Designing a minibinder against acyloxyacyl hydrolase

The target is acyloxyacyl hydrolase from Thalassotalea euphylliae.

Target sequence: MKNSKRLALPSTLLAMSVISSVMSPLSIADTFTGQTASIGVSNWGIFDSSTTEAFFVQYDYHTLATLYDVKPTLMFMSDVDGNQYYALGANRYWQVTPNITAGFGFSAGYLKHTEELGDNIEFYSRFIARYHFNAEQAVKFEFGHISNAGFGDINPGSENVALSYEWSF

Starting binder sequence: MKEQFFGFLDVVEALFGDLIKDDPEFLRKFNELLQKTREELEKAPEEEAIKVFRSFMNNFNFLPVEDLLER

Co-folded model of the target and the binder:
Amino acid sequence: MKNSKRLALPSTLLAMSVISSVMSPLSIADTFTGQTASIGVSNWGIFDSSTTEAFFVQYDYHTLATLYDVKPTLMFMSDVDGNQYYALGANRYWQVTPNITAGFGFSAGYLKHTEELGDNIEFYSRFIARYHFNAEQAVKFEFGHISNAGFGDINPGSENVALSYEWSF
Amino acid sequence: MKEQFFGFLDVVEALFGDLIKDDPEFLRKFNELLQKTREELEKAPEEEAIKVFRSFMNNFNFLPVEDLLER
Repeated sequence: MKNSKRLALPSTLLAMSVISSVMSPLSIADTFTGQTASIGVSNWGIFDSSTTEAFFVQYDYHTLATLYDVKPTLMFMSDVDGNQYYALGANRYWQVTPNITAGFGFSAGYLKHTEELGDNIEFYSRFIARYHFNAEQAVKFEFGHISNAGFGDINPGSENVALSYEWSF
Repeated sequence: MKEQFFGFLDVVEALFGDLIKDDPEFLRKFNELLQKTREELEKAPEEEAIKVFRSFMNNFNFLPVEDLLER
């Protein structure tokens, strides 16, 4: 027990913390139940031999208690090669600690590819960690995956990490 | 990498399972995908783990659409 290295536990601790938070009747993150806007950067292809960088803006609507407590989301993303993604989806957040929320988001959208014909419908799933500076401002980390998910030619997809600034208004 | 992917699946199970907990048909499909993925990941060599993970994410991205089509 004096060997205090617990490297295999970080994901388990995060999962247990998230489970505890969603069992709460109210979470502190529910105070972000109003509209939010985000601007950020993303790095795509993190598991591939080449990567691309993108910026994105995102808008979350008010939390809809009648629809899984999700916030409807609009998203625009553009990479350095000029490819653009326009999407509609939802984000859902759970309180982990007083200043940290975890989240999951899902979007369906249109990927416009500047270099080739083959614009298509792409689905973007993301897992979110959000650090709240105060009741109105946060930073978000995202880990996500985009693929066409069977609406056309089979693609292996791509994974990203993202960092954004979010403010409530 | 396999250890991290197993941990990731545990997080997905906790978050998405809670999101859809009141929808038993959707929850069943999700749990089946998770179980299949864990079995494949356990068998996979370390260098193949990324392929198992990517397959999971592709199927997970389609899961909401698949669920709607089957209702």

None of these binders has been made or tested, so every structure and binding effect here is a prediction.

We begin with N58F/V65L, two replacements in the binder's third helix. The starting design has no reliably predicted position on the target, so we cannot say what the old residues touch. The predicted effect is negative. This design cannot be placed either, leaving no contacts to explain the result. The starting sequence remains the parent, the design we build on and compare against.

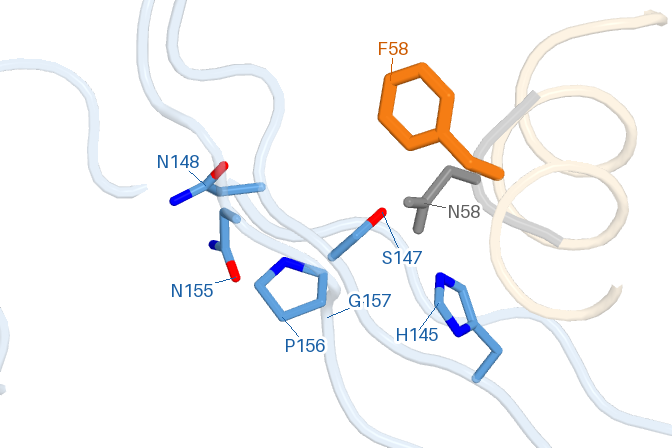
N58F near target H145, S147 and N155, with the old side chain in gray, the new one in orange and target residues in blue. Only one of the repeated predictions is pictured each time, with dashes for its possible hydrogen bonds; only those that persist from model to model count as bonds in the text.

Next is D18S in the first helix, again with no known partners for the old residue. The predicted effect is neutral. Removing this negative charge leaves the placement just as uncertain, and we keep the parent.

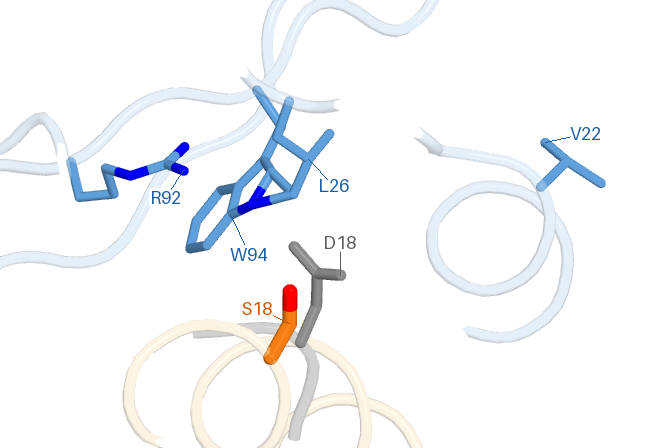
D18S near target V22, L26, R92 and W94.

L15I/F53E changes the first and third helices, at positions whose contacts are still unknown. Here the predicted effect is negative, and the parent stays. Trading an aromatic ring for a charge may be costly, but without a trustworthy pose we cannot tell.

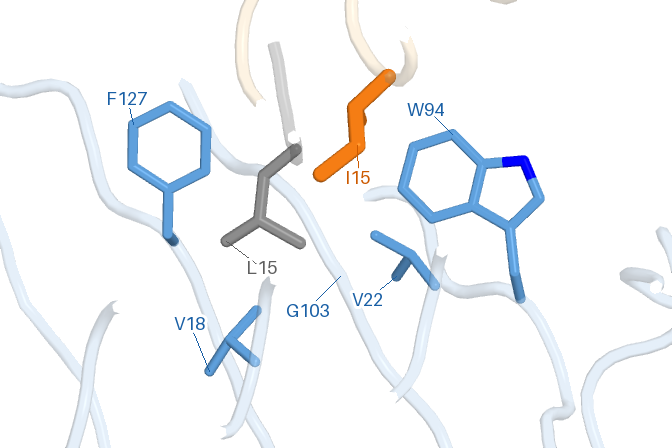
L15I near target V22, W94 and F127.

V12A/F53L also alters both helices, and neither old residue has an established partner. The predicted effect is strongly positive. The binder now settles into a definite position, with A12 against F127 on a target strand and L53 against F47 in a target loop. Both new side chains are smaller and still nonpolar, which may let the helices approach these rings, though we cannot divide the credit. This design becomes the parent.

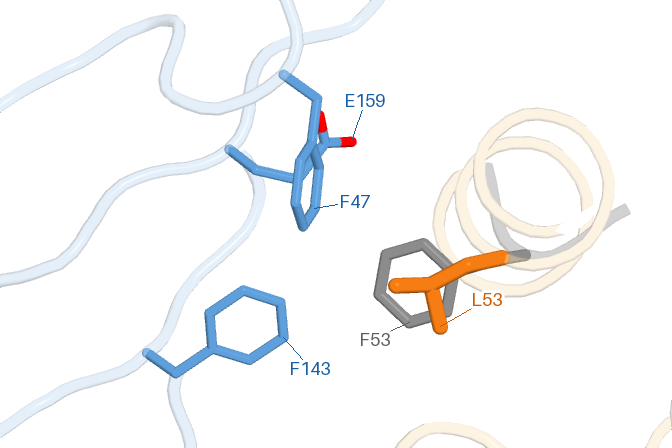
F53L near target F47, F143 and E159.

Now consider N61D/F62Y in the third helix. Binder N61 hydrogen bonds to target S125 and S147 and to the backbone of F123 and H145, while binder F62 rests on target A149. The predicted effect is negative, so we set the pair aside. Y62 still meets A149, and D61 keeps the serines but loses the backbone bonds, which makes it the likelier culprit.

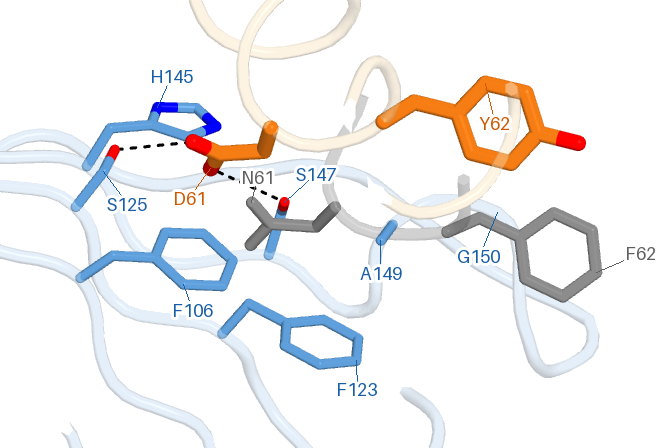
N61D/F62Y near target F123, S125, H145, S147 and A149.

N61D then comes alone, replacing that same asparagine bonded to the target's strands. The predicted effect is strongly negative, and the parent stands. Again only the serine bonds survive. An amide can donate hydrogen bonds and a carboxylate cannot, which probably explains the loss. Since the pair did less harm, Y62 appears to have been compensating.

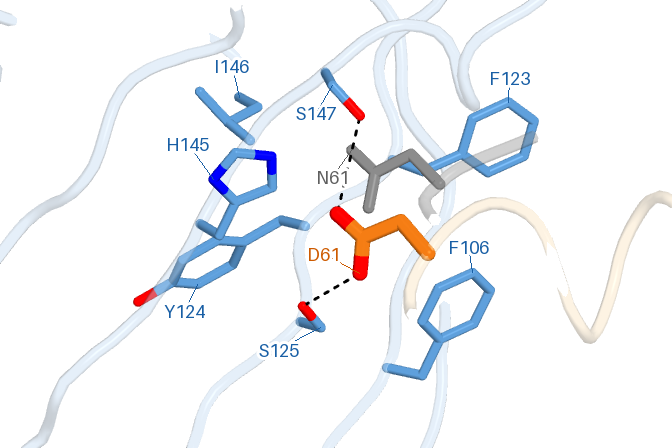
N61D near target F123, S125, H145 and S147.

A12V/N61E changes the alanine beside target F127 along with that hydrogen-bonding asparagine. For this design the predicted effect is strongly negative, and we discard it. The binder can no longer be placed reliably. Glutamate shares aspartate's inability to donate and is longer, although the returning valine may contribute too.

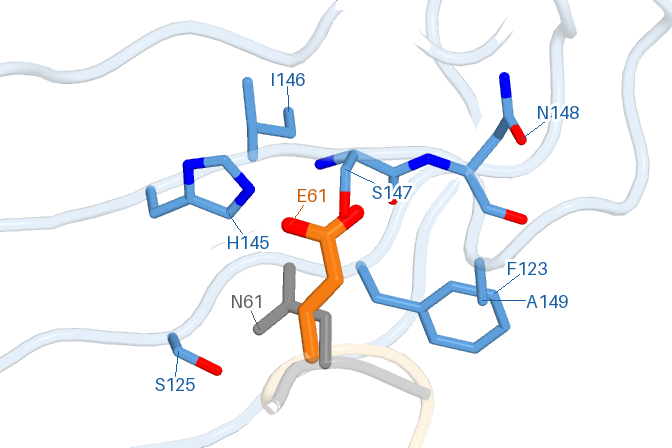
N61E near target F123, S125, H145 and S147, overlaid on the parent's pose.

In F60P/P64A, the old F60 lies across target F104, S125 and F127, and the old P64 touches target F106. The predicted effect is strongly negative, and the pose becomes uncertain. Proline at 60 removes a broad ring and may distort the third helix, but we cannot separate that from the change at 64. Neither is kept.

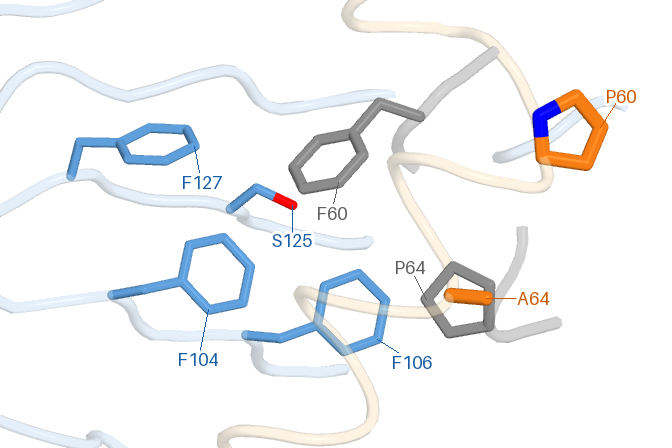
F60P/P64A near target F104, F106, S125 and F127, overlaid on the parent's pose.

F16W/D18E takes us to the first helix, where F16 contacts target F104 and D18 both touches and hydrogen bonds to target W94. Strongly negative is the prediction, so the parent holds. The new residues keep those neighbors, and binder L15 reaches target F127, but the hydrogen bond is gone. Glutamate may be too long to make it, or tryptophan too bulky for its site.

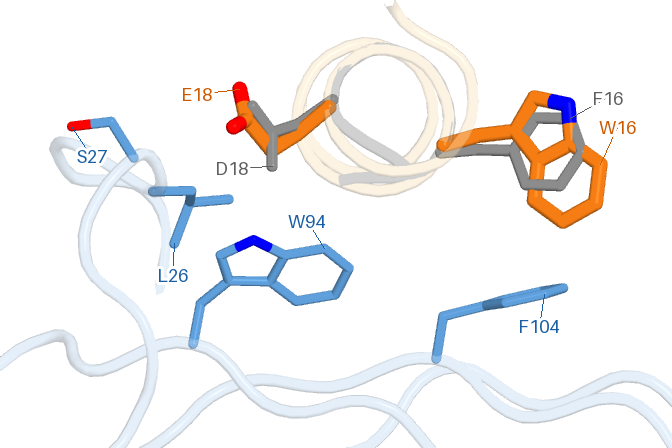
F16W/D18E near target W94 and F104, with the parent overlaid on the new pose.

F60W/F62W replaces the ring over target F104, S125 and F127 and the ring on target A149. The predicted effect is strongly negative, and we drop both. W60 retains F104 and F127 but leaves S125, W62 stays on A149, and binder L15 gains target F127. These modest shifts hardly explain so large a penalty, though crowding is plausible.

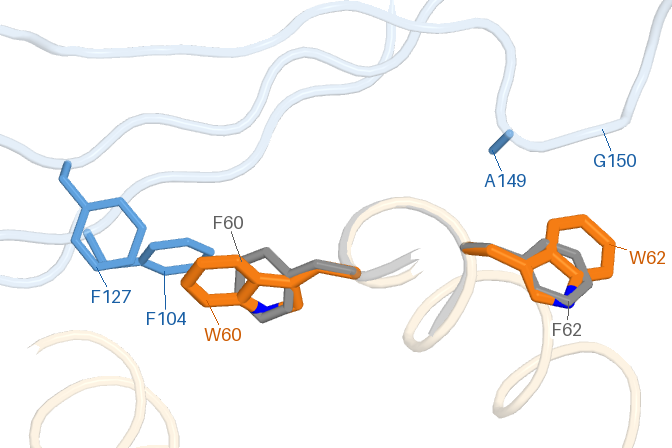
F60W/F62W near target F104, F127 and A149, with the parent overlaid on the new pose.

With I50V/F62Y, we change residues facing two target loops, I50 at F47 and F62 at A149. The predicted effect is strongly positive, making this the new parent. Both positions keep their partners, and binder N61 now also touches target F106. The contacts say little about why it improves. The earlier comparison of N61D with and without F62Y suggests that tyrosine helps, while valine's share is unknown.

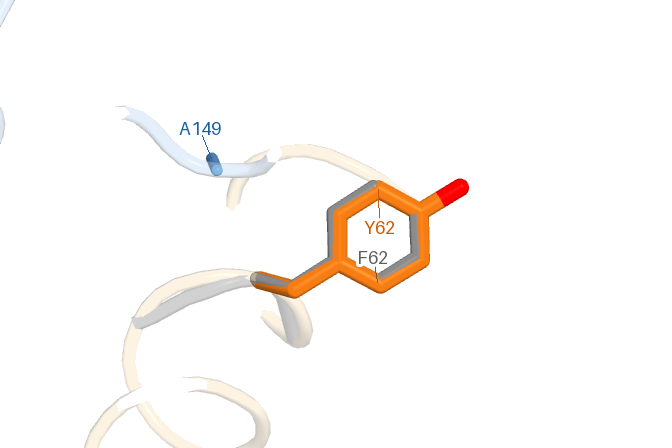
F62Y beside target A149.

L19Q/V65T replaces L19, which sits among target R92, W94 and F104, and V65, which meets target F123, A149 and F151. The predicted effect is strongly negative, and the parent is unchanged. No dependable pose remains. Both replacements put polar groups against largely nonpolar surfaces, where shedding water probably costs more than it returns.

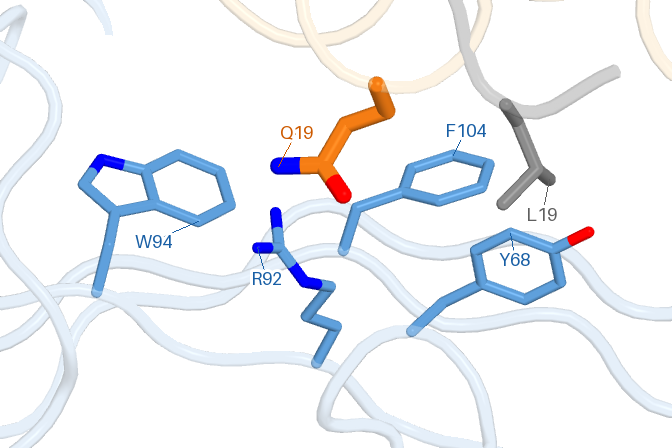
L19Q near target Y68, R92, W94 and F104.

A12E changes only the alanine against target F127. Its predicted effect is strongly negative, so alanine stays. E12 leaves F127 and merely grazes target F104. Binder Q4, G7 and V11 gain contacts with the target's helix at L13 and S20, while binder L15 loses target A102 and binder F60 loses target F127. A long, charged side chain seems to fit poorly here and to shift the binder.

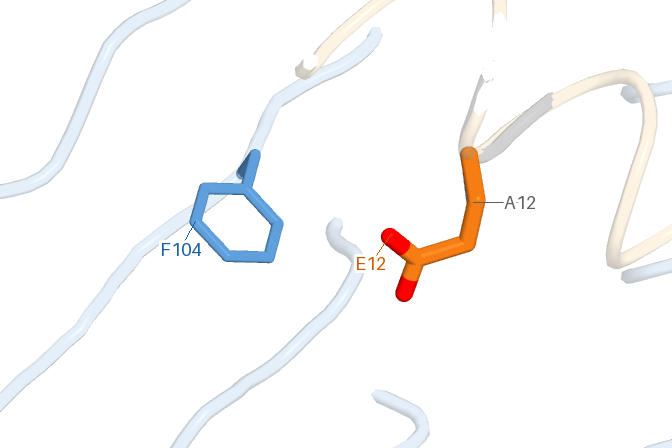
A12E near target F104, with the parent overlaid on the new pose.

Next comes L15F/R54F. Binder L15 nestles against target W94 and A102, and binder R54 forms salt bridges with target D48 and E159. We get a strongly negative predicted effect, with no reliable placement, and retain the parent. A ring may not fit at 15, and a ring at 54 offers the acidic residues no polar partner; either could be responsible.

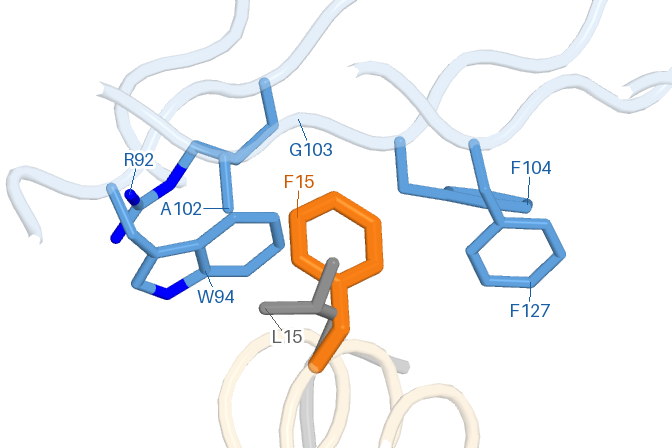
L15F near target W94, A102 and F104, overlaid on the parent's pose.

A12V/V65M alters the alanine at target F127 and the valine at target F123, A149 and F151. The predicted effect is negative, and neither is carried forward. V12 still contacts F127, and binder N61 gains a contact with target F123, but M65 loses A149 and only brushes the two rings. Flexible methionine may fill this spot less well than compact valine, though position 12 could share the blame.

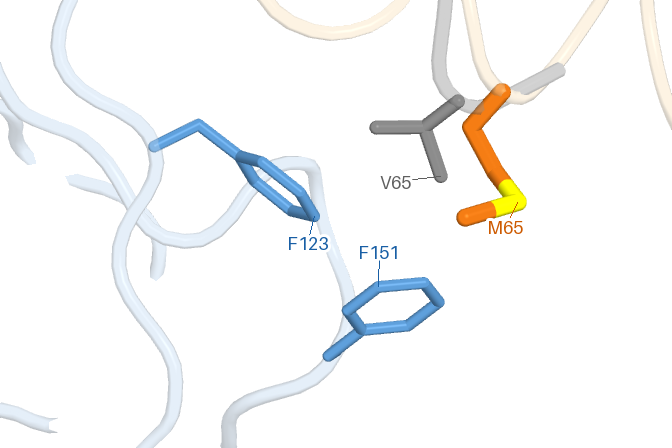
V65M near target F123 and F151, with the parent overlaid on the new pose.

In N58S/Y62L, the old N58 hydrogen bonds to target H145 and the backbone of N155, and the old Y62 covers target A149. The prediction is again a negative effect, leaving the parent in place. S58 only skims target H145 and P156, as L62 does target N148 and A149. Binder G7 and R54 gain contacts, while F5 and N61 lose some. Both new side chains probably fall short of their partners.

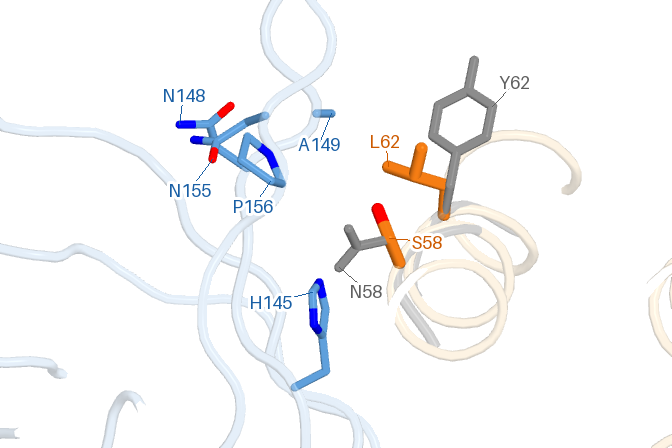
N58S/Y62L near target H145, A149 and N155, with the parent overlaid on the new pose.

L19F/Y62H replaces the leucine among target R92, W94 and F104 and the tyrosine on target A149. The predicted effect is strongly negative, and we pass over it. F19 trades target F104 for Y68 and V70, and H62 adds a hydrogen bond to the backbone of A149. Binder L15 gains target M23, but binder N58 loses its bond to target N155 and binder N61 loses target F106. The new contacts may come at the price of a poorer overall fit.

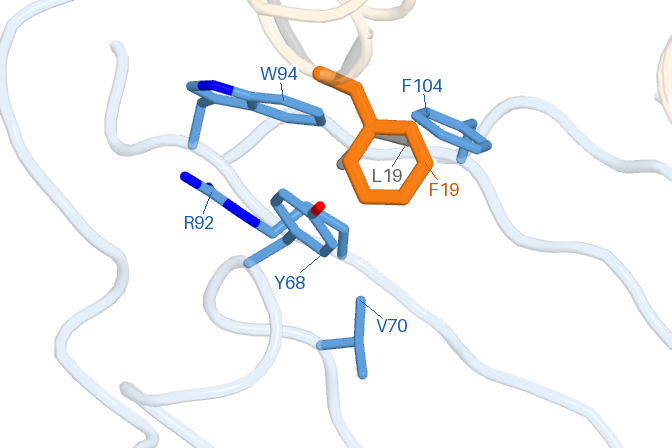
L19F near target Y68, V70, R92, W94 and F104, with the parent overlaid on the new pose.

P64I replaces the third-helix proline that touches target F106. The predicted effect is positive, and we adopt this design as the parent. I64 keeps that contact and binder V65 joins it, while giving up target F151; binder F60 also leaves target S125. Isoleucine likely offers the ring more nonpolar surface, and it restores a backbone hydrogen bond donor to the helix.

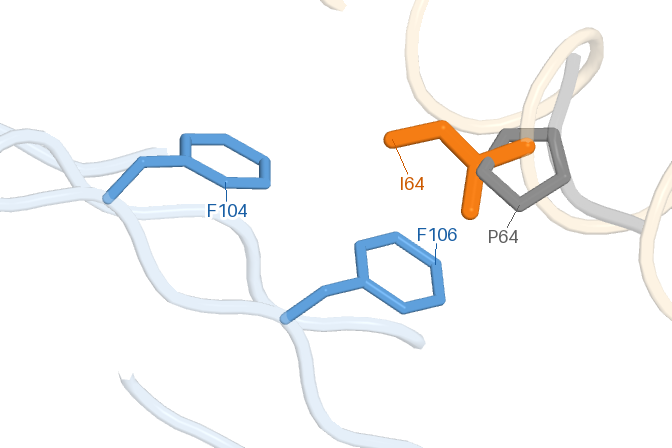
P64I near target F104 and F106, with the parent overlaid on the new pose.

R54Q replaces the arginine that pairs with target D48 and E159. The predicted effect is neutral, so we stay with the parent. Q54 hydrogen bonds to E159 and lies against it and target F47. Binder M57 gains target F143, binder N58 and N61 settle against target H145, and N61 leaves target F106. These gains apparently offset the lost salt bridges.

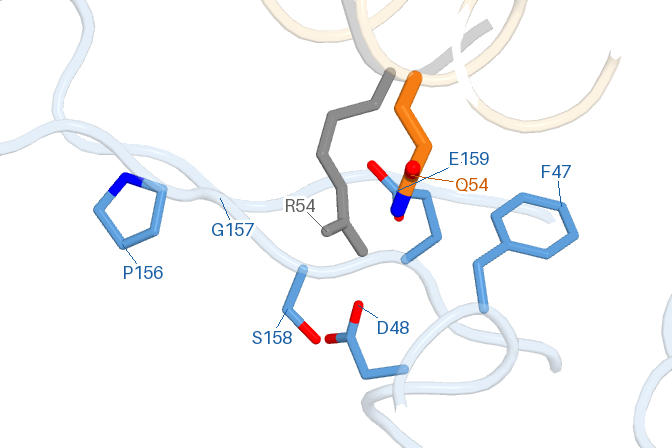
R54Q near target F47, D48 and E159.

The best design overall therefore carries V12A/I50V/F53L/F62Y/P64I. It is predicted to be far better than the start, and its interface is modelled with confidence.

Final binder sequence: MKEQFFGFLDVAEALFGDLIKDDPEFLRKFNELLQKTREELEKAPEEEAVKVLRSFMNNFNYLIVEDLLER

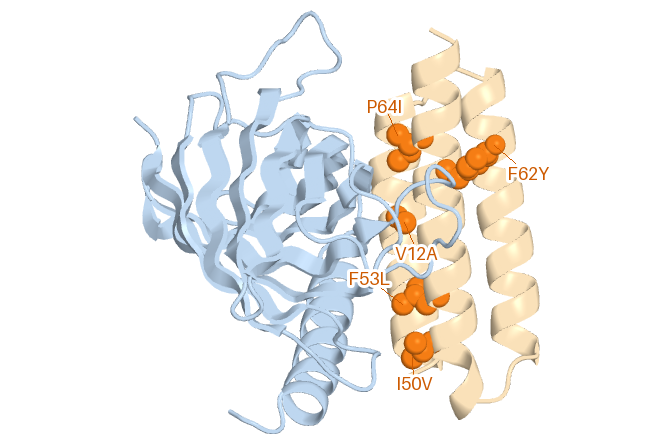
The final complex, with the target in pale blue, the binder in pale orange and the side chains that differ from the start as orange spheres.

So what does this target want? The predictions favor closely fitted nonpolar side chains over its aromatic strands. In the binder's first helix, that means a small alanine at 12 against target F127, leucines at 15 and 19 around target W94, and phenylalanine at 16 against target F104. In the third helix, it means phenylalanine at 60 over target F104 and F127, isoleucine at 64 and valine at 65 by target F106, and valine at 50 and leucine at 53 against target F47. Many of these preferences rest on paired replacements and are tentative individually.

The clearest polar preference is asparagine at binder position 61, bonding to target S125, S147 and nearby backbone. The predictions also favor keeping binder N58 by target H145, D18 by target W94 and Y62 on target A149, while position 54 accepts arginine or glutamine facing target E159. They argue against acidic residues at 12 and 61, and less directly against polar residues at 19 and 65, proline at 60, and larger rings where leucine or phenylalanine already fits.